# Fitting a minibinder to a lysine-rich helical surface

Long, flexible, positively charged side chains make a surface hard to grip. Their salt bridges compete with water, and fixing them in place costs entropy. This site, on a putative inner membrane protein from Gammaproteobacteria, mixed such lysines and arginines with serines and a small hydrophobic patch. All structures and binding effects described here were computed, and none was measured.

Target sequence: MNVKEYIGDIIGGSLFVAESRTIAELLLEKPSEAEFKRVVEDDNVMQKNSAKTAIRYARTIRLRIEPMGESFLEFLVRANETCAKQLLMAAFLRQSPIAIDFMRHKLSDARRMFDERLSDYAWSDFVDERIRSIPELAKFSESSIKKMGNNMIKALSDAGYLNSARQKRLQAVYLEPDVHAWLVQNGFDKIAQVMEI

Starting minibinder, 91 residues: MSESDTPVTFEEFVEVLRKFFSEETVNEIVKKIEENPPELSFYRDDEGDVVIAKQTPGGIHRIPVDGGKDEDGEIGYSFMELYEELLELLQ

Structure prediction before any mutation:
């Protein structure tokens, strides 16, 4: 797996829960590219401070959720907040295999050691370890690596694995039965296993 | 480039690259640009992003190399797409 496939778009942002539900509603209407751009920029449906920010968020979100398929989008729109967060975490993990490895190695280790919180150095230590097997990770600046980590931690917080991105206190997450069933039925059983660690 | 664009120096462009890439990788990119410098321009668009423009038979190919921040102070551009397109543009 090359470095592009491994990091996916983890630097692009975390889960964007409310925004992703809005973009899923838009995508289900099957807009033209011009209609998509107009709704995102001119109508400002995500309520961003500028058209450039709005279209950046929309494109990042679309890249993540549209490949999950129409049934994913339908479920995301109708789901309660807990289910929506879990669906978006699954899409985040599918898009960015580095996030899967972080959960398997660092989050899992912290739980097995009964740590109260995830270390402030967990991400940087993880990346230093991964560079041994994926040397191309060393091509990124320190600030880029930090941004990837900030997005990972925020995703964990939004999905309930941490109480907050700041405090990083570990919390148990139990997949909602409807989310688990959808993931297994659609070939994401390995992602469901990661999400239950 | 558009009427609102302002030219940037090569040094200014390199400083933006250091925001995203290690010093070694920036040096590699700089070397490739120096080896094949013509038909590239570097400018800043009206939102503060540095852009590479390359003249192609199909028109001007533009890649923003984001120098600005969004509302949350985060860079929101798809980073790996930018990295690969930048290297492909320079080959």
């Amino acid at each position: 797996m090359n470095v592009k496939e491994y990091i996916g778009d983890i630097i692009g942002g975390s889960l964007f829960v409310a925004e992703s539900r809005t973009i899923a509603e838009l995508l289900l209407e099957k807009p033209s590219e011009a209609e998509f751009k107009r709704v995102v920029e001119d109508d400002n449906v995500m309520q961003k401070n500028s058209a450039k920010t709005a279209i950046r968020y929309a494109r990042t979100i679309r890249l993540r959720i549209e490949p999950m398929g129409e049934s994913f989008l339908e479920f995301l729109v109708r789901a309660n907040e807990t289910c929506a967060k879990q669906l978006l975490m699954a899409a985040f993990l599918r898009q960015s295999p580095i996030a899967i490895d972080f959960m398997r190695h660092k989050l899992s280790d912290a739980r097995r050691m009964f740590d109260e919180r995830l270390s402030d150095y967990a991400w940087s230590d993880f990346v230093d370890e991964r560079i041994r097997s994926i040397p191309e990770l060393a091509k990124f600046s320190e600030s880029s690596i930090k941004k990837m980590g900030n997005n990972m931690i925020k995703a964990l917080s939004d999905a309930g694995y941490l109480n907050s991105a700041r405090q990083k206190r570990l919390q148990a997450v139990y997949l909602e039965p409807d989310v688990h069933a959808w993931l297994v039925q659609n070939g994401f059983d390995k992602i469901a296993q990661v999400m239950e660690i | 480039m558009s009427e609102s664009d302002t030219p940037v120096t090569f040094e200014e462009f390199v400083e933006v690259l250091r925001k995203f890439f290690s010093e070694e990788t920036v040096n590699e990119i700089v070397k490739k640009i120096e080896e094949n410098p013509p038909e590239l321009s570097f400018y800043r668009d009206d939102e503060g992003d540095v852009v590479i423009a390359k003249q192609t038979p199909g028109g001007i190919h533009r890649i923003p190399v984001d120098g600005g921040k969004d509302e949350d102070g985060e860079i929101g551009y798809s980073f790996m797409e930018l990295y690969e397109e930048l290297l492909e543009l320079l080959q």

Each variant was compared with the parent, the best design up to that point. Swaps always refer to binder residues.

## Around the target's F140

With T25V, the binder appeared to bind less tightly in the prediction. T25, in helix 2, had rested against the target's K139 and hydrogen-bonded to its backbone. The variant could not be placed reliably. Valine is close to threonine in shape but lacks the hydroxyl, so the lost bond may have mattered.

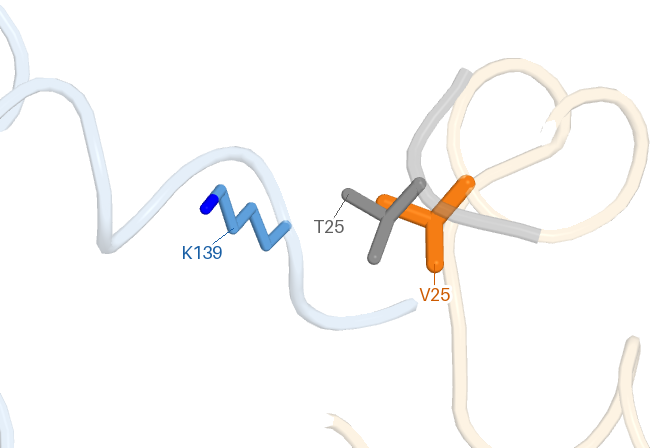
T25V beside the target's K139, with the old side chain gray, the new one orange and target residues blue. Only one of the repeated predictions is pictured each time, with dashes for its possible hydrogen bonds; the text counts only contacts that most of the models share.

The F21N/Y77R/F79L variant looked like a far worse binder than the parent, and its modelled position was uncertain. F79, in helix 3, had covered the target's I11 and F140, while loop residues F21 and Y77 made only glancing contacts. Removing aromatic surface and adding a positive charge near the target's R56 could both have hurt.

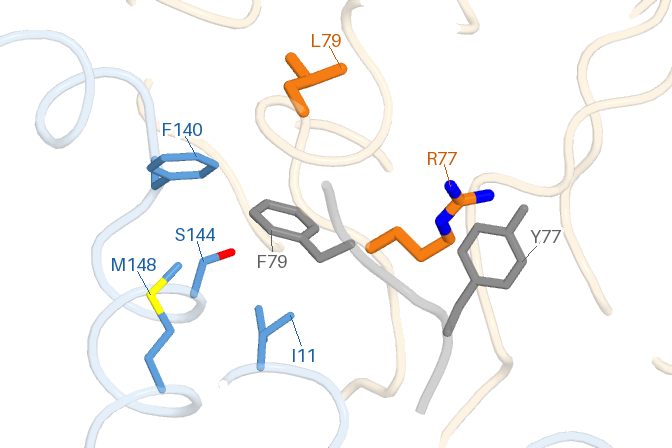
F79L and Y77R, overlaid on the earlier pose, with the target's I11, F140, S144 and M148.

Upon S78N, the complex was predicted to form more readily, and this variant became the parent. The serine, just before helix 3, had hydrogen-bonded to the target's D9, whereas the asparagine merely brushed the target's R56. These contacts did not explain the gain.

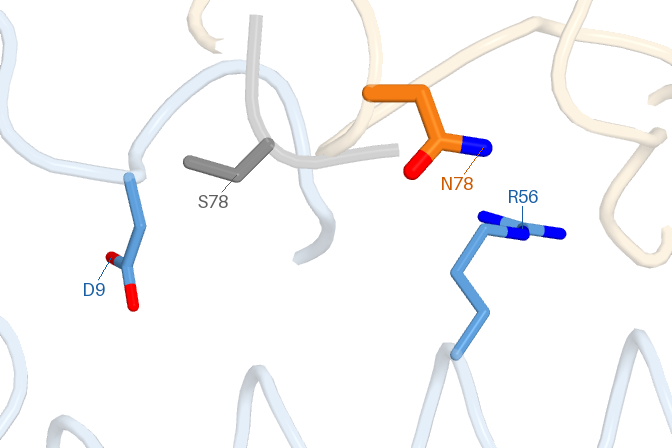
S78N with the target's D9 and R56.

With F20Q, predicted binding was far weaker, and no dependable pose emerged. F20, at the end of helix 1, had bonded to the target's S141 and S144 through its backbone. Glutamine has the same backbone groups, so the effect was probably indirect, perhaps through the local shape of this parent.

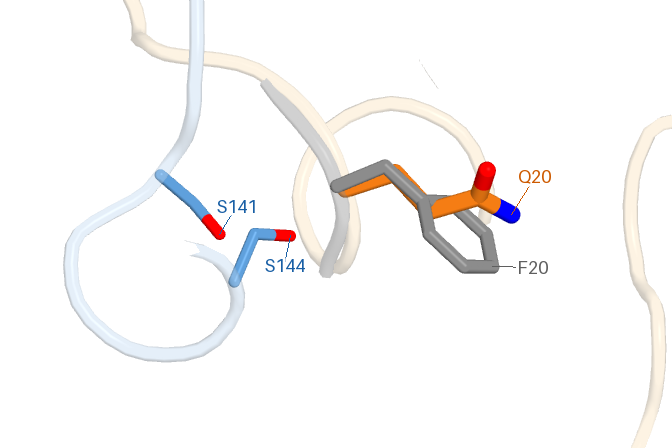
F20Q with the target's S141 and S144.

The F20Q/F21L/F79P variant looked like a worse binder in the model. Here Q20 kept the backbone bonds, L21 sat more loosely against the target's F140 than F21 had, and P79 still covered the target's I11 and F140 but no longer reached S144. The accompanying swaps seemed to make glutamine more tolerable, though the parent stayed ahead.

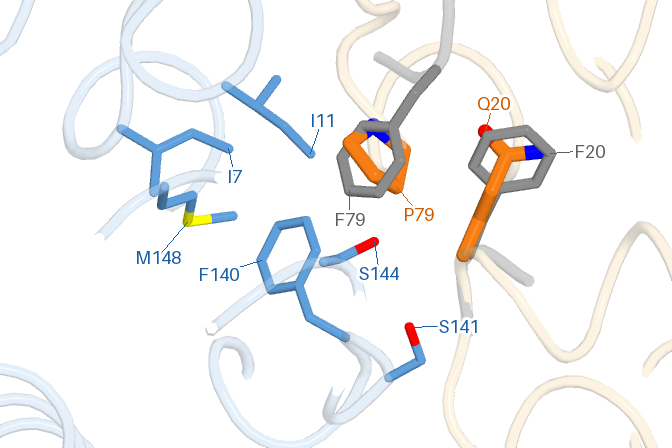
F20Q and F79P near the target's I11, F140, S141 and S144.

## The charged face and its neighboring serines

Upon D45E, the complex was expected to form less readily. Both acids, on strand 1, made a salt bridge with the target's K52, but the binder shifted, bringing its I75 against the target's F16 and Y57. The extra methylene may have favored a different placement despite preserving the charge.

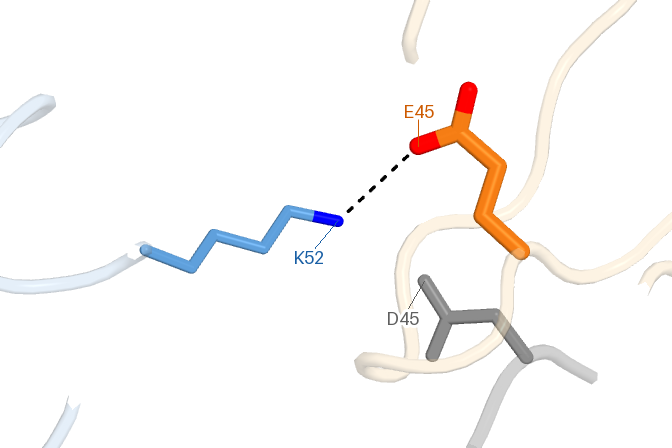
D45E with the target's K52.

With P57L/G68I/Y77L, the modelled binder appeared to hold less tightly. Binder position 57 had no lasting contact before or after. As the pose moved, position 68 left the vicinity of the target's K52 and R56 to lean on K147, and L77 only grazed the target's I11. Replacing glycine and proline can reshape loops, which may have outweighed the new nonpolar contact.

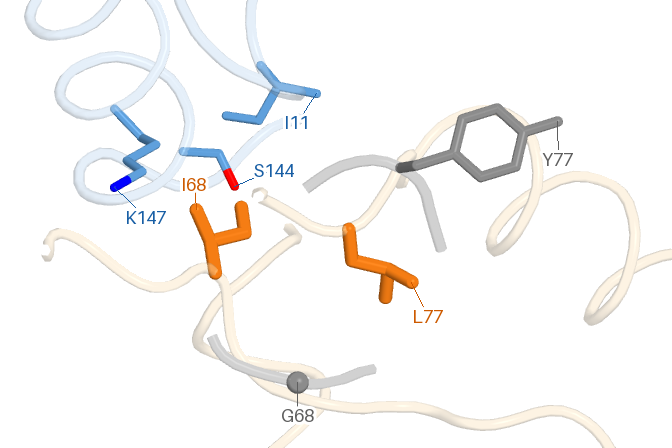
G68I and Y77L, with the old binder overlaid on the new pose, near the target's I11, S144 and K147.

The F20D variant looked like a far worse binder, with no trustworthy predicted pose. Like glutamine in this parent, aspartate apparently failed to support the backbone bonds to the target's S141 and S144. Its poor helix-forming tendency may have contributed.

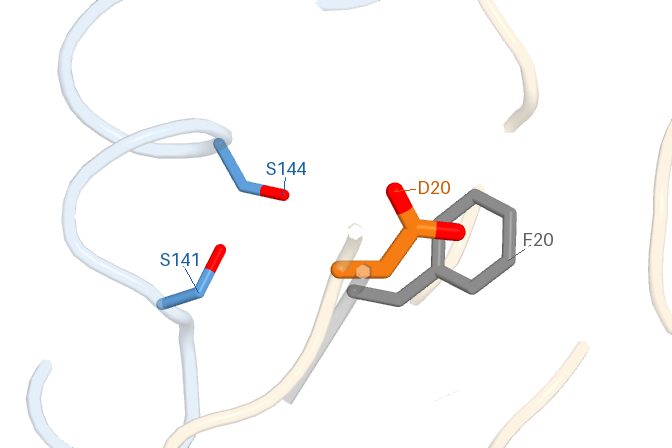
F20D with the target's S141 and S144.

Upon K19N/K69W/Y77T, the computed complex formed less readily. In helix 1, N19 kept the backbone bond to the target's S141 but lost the one to S143. Loop residue W69 lay against the target's S143, S144 and K147, while T77 remained peripheral. The binder shifted again, suggesting that added contact area need not compensate for a disturbed fit.

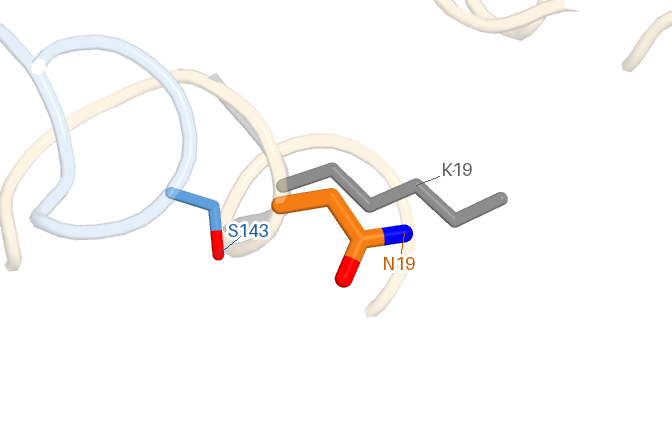
K19N with the target's S143.

## Between the target's I11, S141 and K147

With F21L/E74S/F79P, the binder was predicted to bind more tightly, and all three swaps were carried forward. L21 lightly touched the target's residues 139 to 141, and P79 covered its I11 and F140. Loop residue E74 had lain against the target's K147, and S74 added a hydrogen bond to it. In the adjusted pose, the backbones of binder I75 and G76 bonded to the target's K147 and R56, respectively. A smaller side chain may have let this loop settle, but no swap was tested alone here.

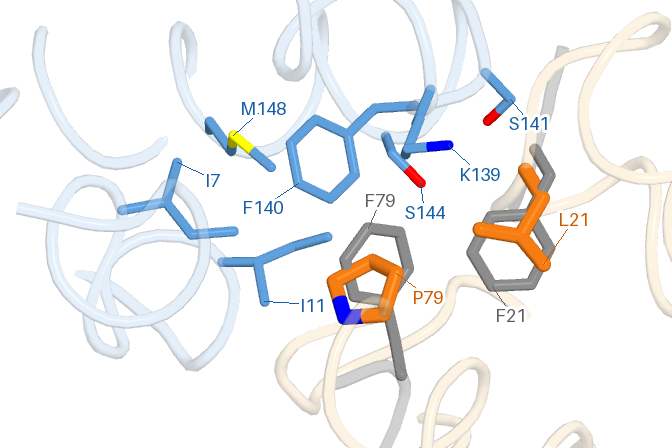
F79P and F21L near the target's I11, K139, F140 and S141.

The F20Q variant of this new parent looked like a better binder in the prediction, and replaced it. Q20 kept the backbone bonds to the target's S141 and S144 and gained another to S141. Elsewhere, binder K69 moved away from the like charge of the target's K52, and I75 lost its bond to the target's K147.

The same swap had been very costly earlier, so its value depended on the surrounding sequence. This design also differed from the unsuccessful F20Q/F21L/F79P variant only by E74S, which showed that S74 helped in that background.

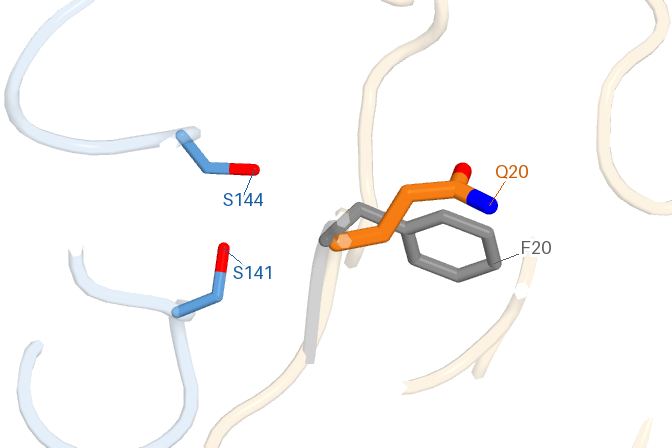
F20Q with the target's S141 and S144.

Upon N78E, the complex was predicted to form far less readily. In this parent, N78 hydrogen-bonded to the backbone of the target's K4 and G8 and lay against I7. E78 only skimmed the target's I7 and I11, and binder E84 lost its close fit against the target's K4. An amide can donate hydrogen bonds to backbone carbonyls and a carboxylate cannot, which probably explains the loss.

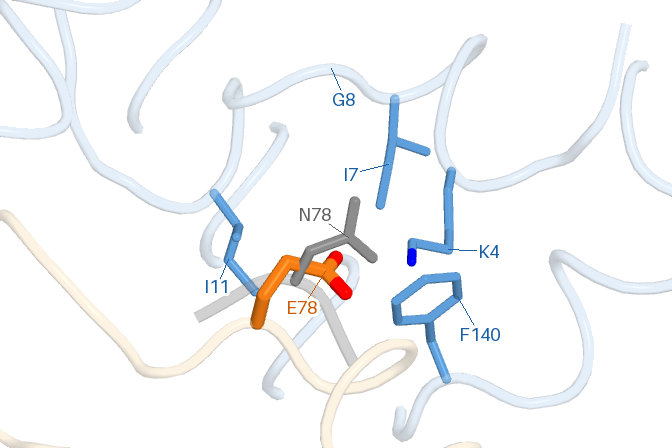
N78E with the target's K4, I7, G8 and I11.

With S22V, predicted binding was far weaker. V22, in the loop after helix 1, kept the backbone pairing with the target's K139 and added contact with F140, but lost the serine's bond to the backbone of the target's A138. Binder N78 also let go of the target's K4 and I7. The small hydroxyl seemed to position the binder in a way that nonpolar bulk could not.

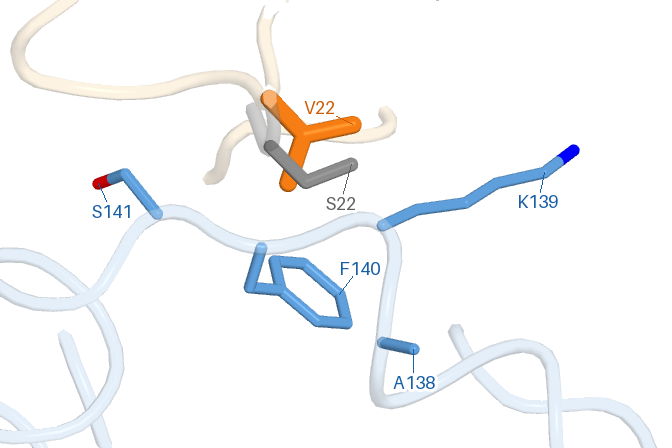
S22V with the target's A138, K139, F140 and S141.

## The acidic loops and the target's K52 and R56

The T25Q/D70E/P79L variant looked like a far worse binder, and the model left its placement unresolved. T25 had been only a marginal contact by then, but loop residue D70 had bridged the target's R56 and K147, and P79 had covered the hydrophobic patch. A longer acid or the loss of proline's rigidity could each have been responsible.

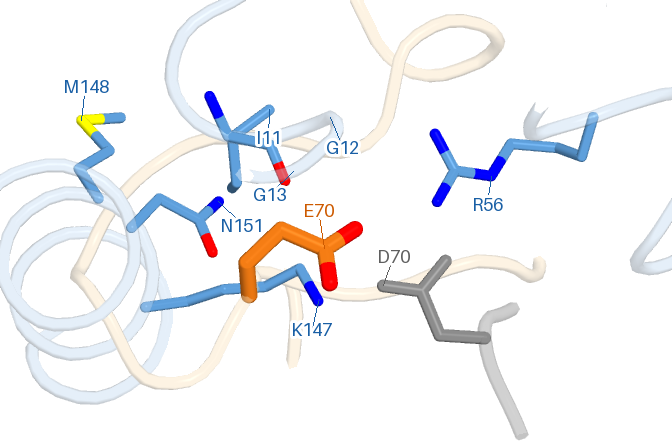
D70E, overlaid on the earlier pose, near the target's R56, K147 and N151.

Upon R18H/E71R/Y77F, the complex was expected to form far less readily, and no clear pose was found. All three positions had been at the fringe: R18 near the target's S141, E71 near its K48, N49, T53 and Y57, and Y77 near its I11. Reversing a charge beside a basic surface was a plausible cause, though it was not tested separately.

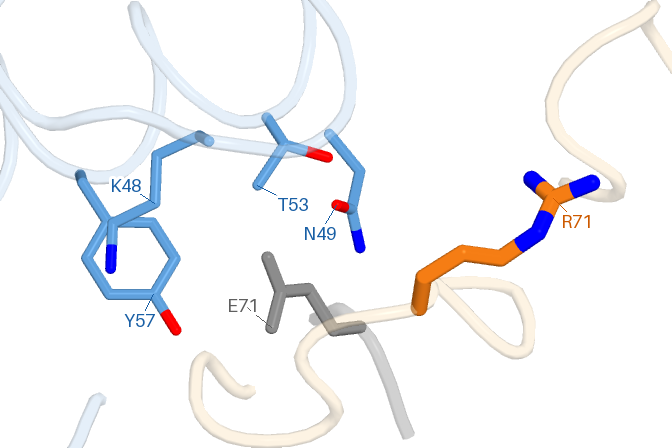
E71R with the target's K48, N49, T53 and Y57.

With K31E/G48D/G67A, the binder appeared to bind more tightly in the model, and these swaps were kept. Binder position 31, in helix 2, stayed outside the interface. D48, on strand 2, only grazed the target's K52, as glycine had, and A67 lost that faint contact. Binder E71 gained a hydrogen bond to the target's N49, although K69 again approached the target's K52. The added negative charge may have suited this basic site, but no single swap could be credited.

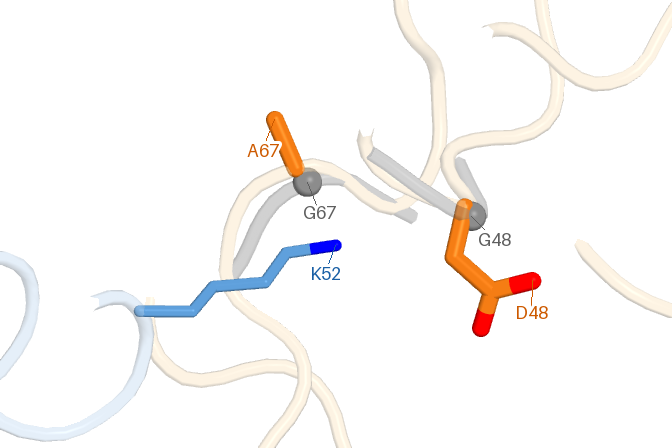
G48D and G67A with the target's K52.

## The whole interface

That last variant was the best overall, with a confidently modelled interface and much stronger predicted binding than the start. It carried F20Q/F21L/K31E/G48D/G67A/E74S/S78N/F79P.

Final sequence: MSESDTPVTFEEFVEVLRKQLSEETVNEIVEKIEENPPELSFYRDDEDDVVIAKQTPGGIHRIPVDAGKDEDGSIGYNPMELYEELLELLQ

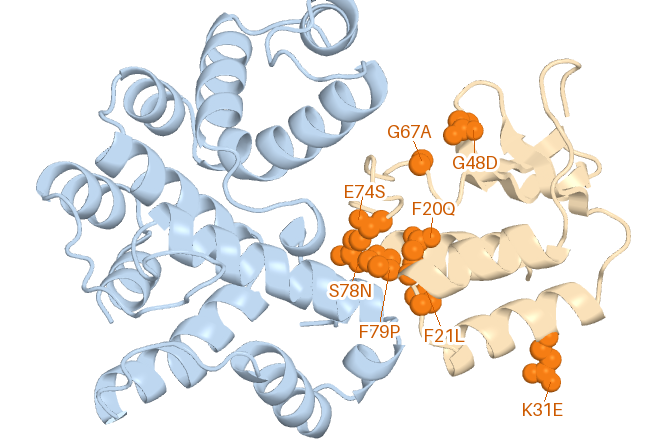
The final complex, with the target pale blue, the binder pale orange and the changed side chains as orange spheres.

The predictions favored a binder that anchors itself with well-placed hydrogen bonds. The backbone at binder positions 19 and 20 met the target's S141, S143 and S144, with glutamine preferred at 20 only alongside L21, S74 and P79. A small hydroxyl at 22 and an amide at 78 engaged the target's backbone. Nonpolar P79 and M80 covered the patch around the target's I11 and F140.

Around these anchors, the favored design answered positive charge with acids: binder D49 for the target's K52, D70 for R56 and K147, and E81 and E84 for K4. Binder S74 also bonded to the target's K147. The predictions argued against valine at 22 or 25, glutamate at 45 or 78, and aspartate at 20. Less certainly, because the swaps came in groups, they discouraged leucine at 79, and arginines or large hydrophobic additions in the loop spanning 68 to 77.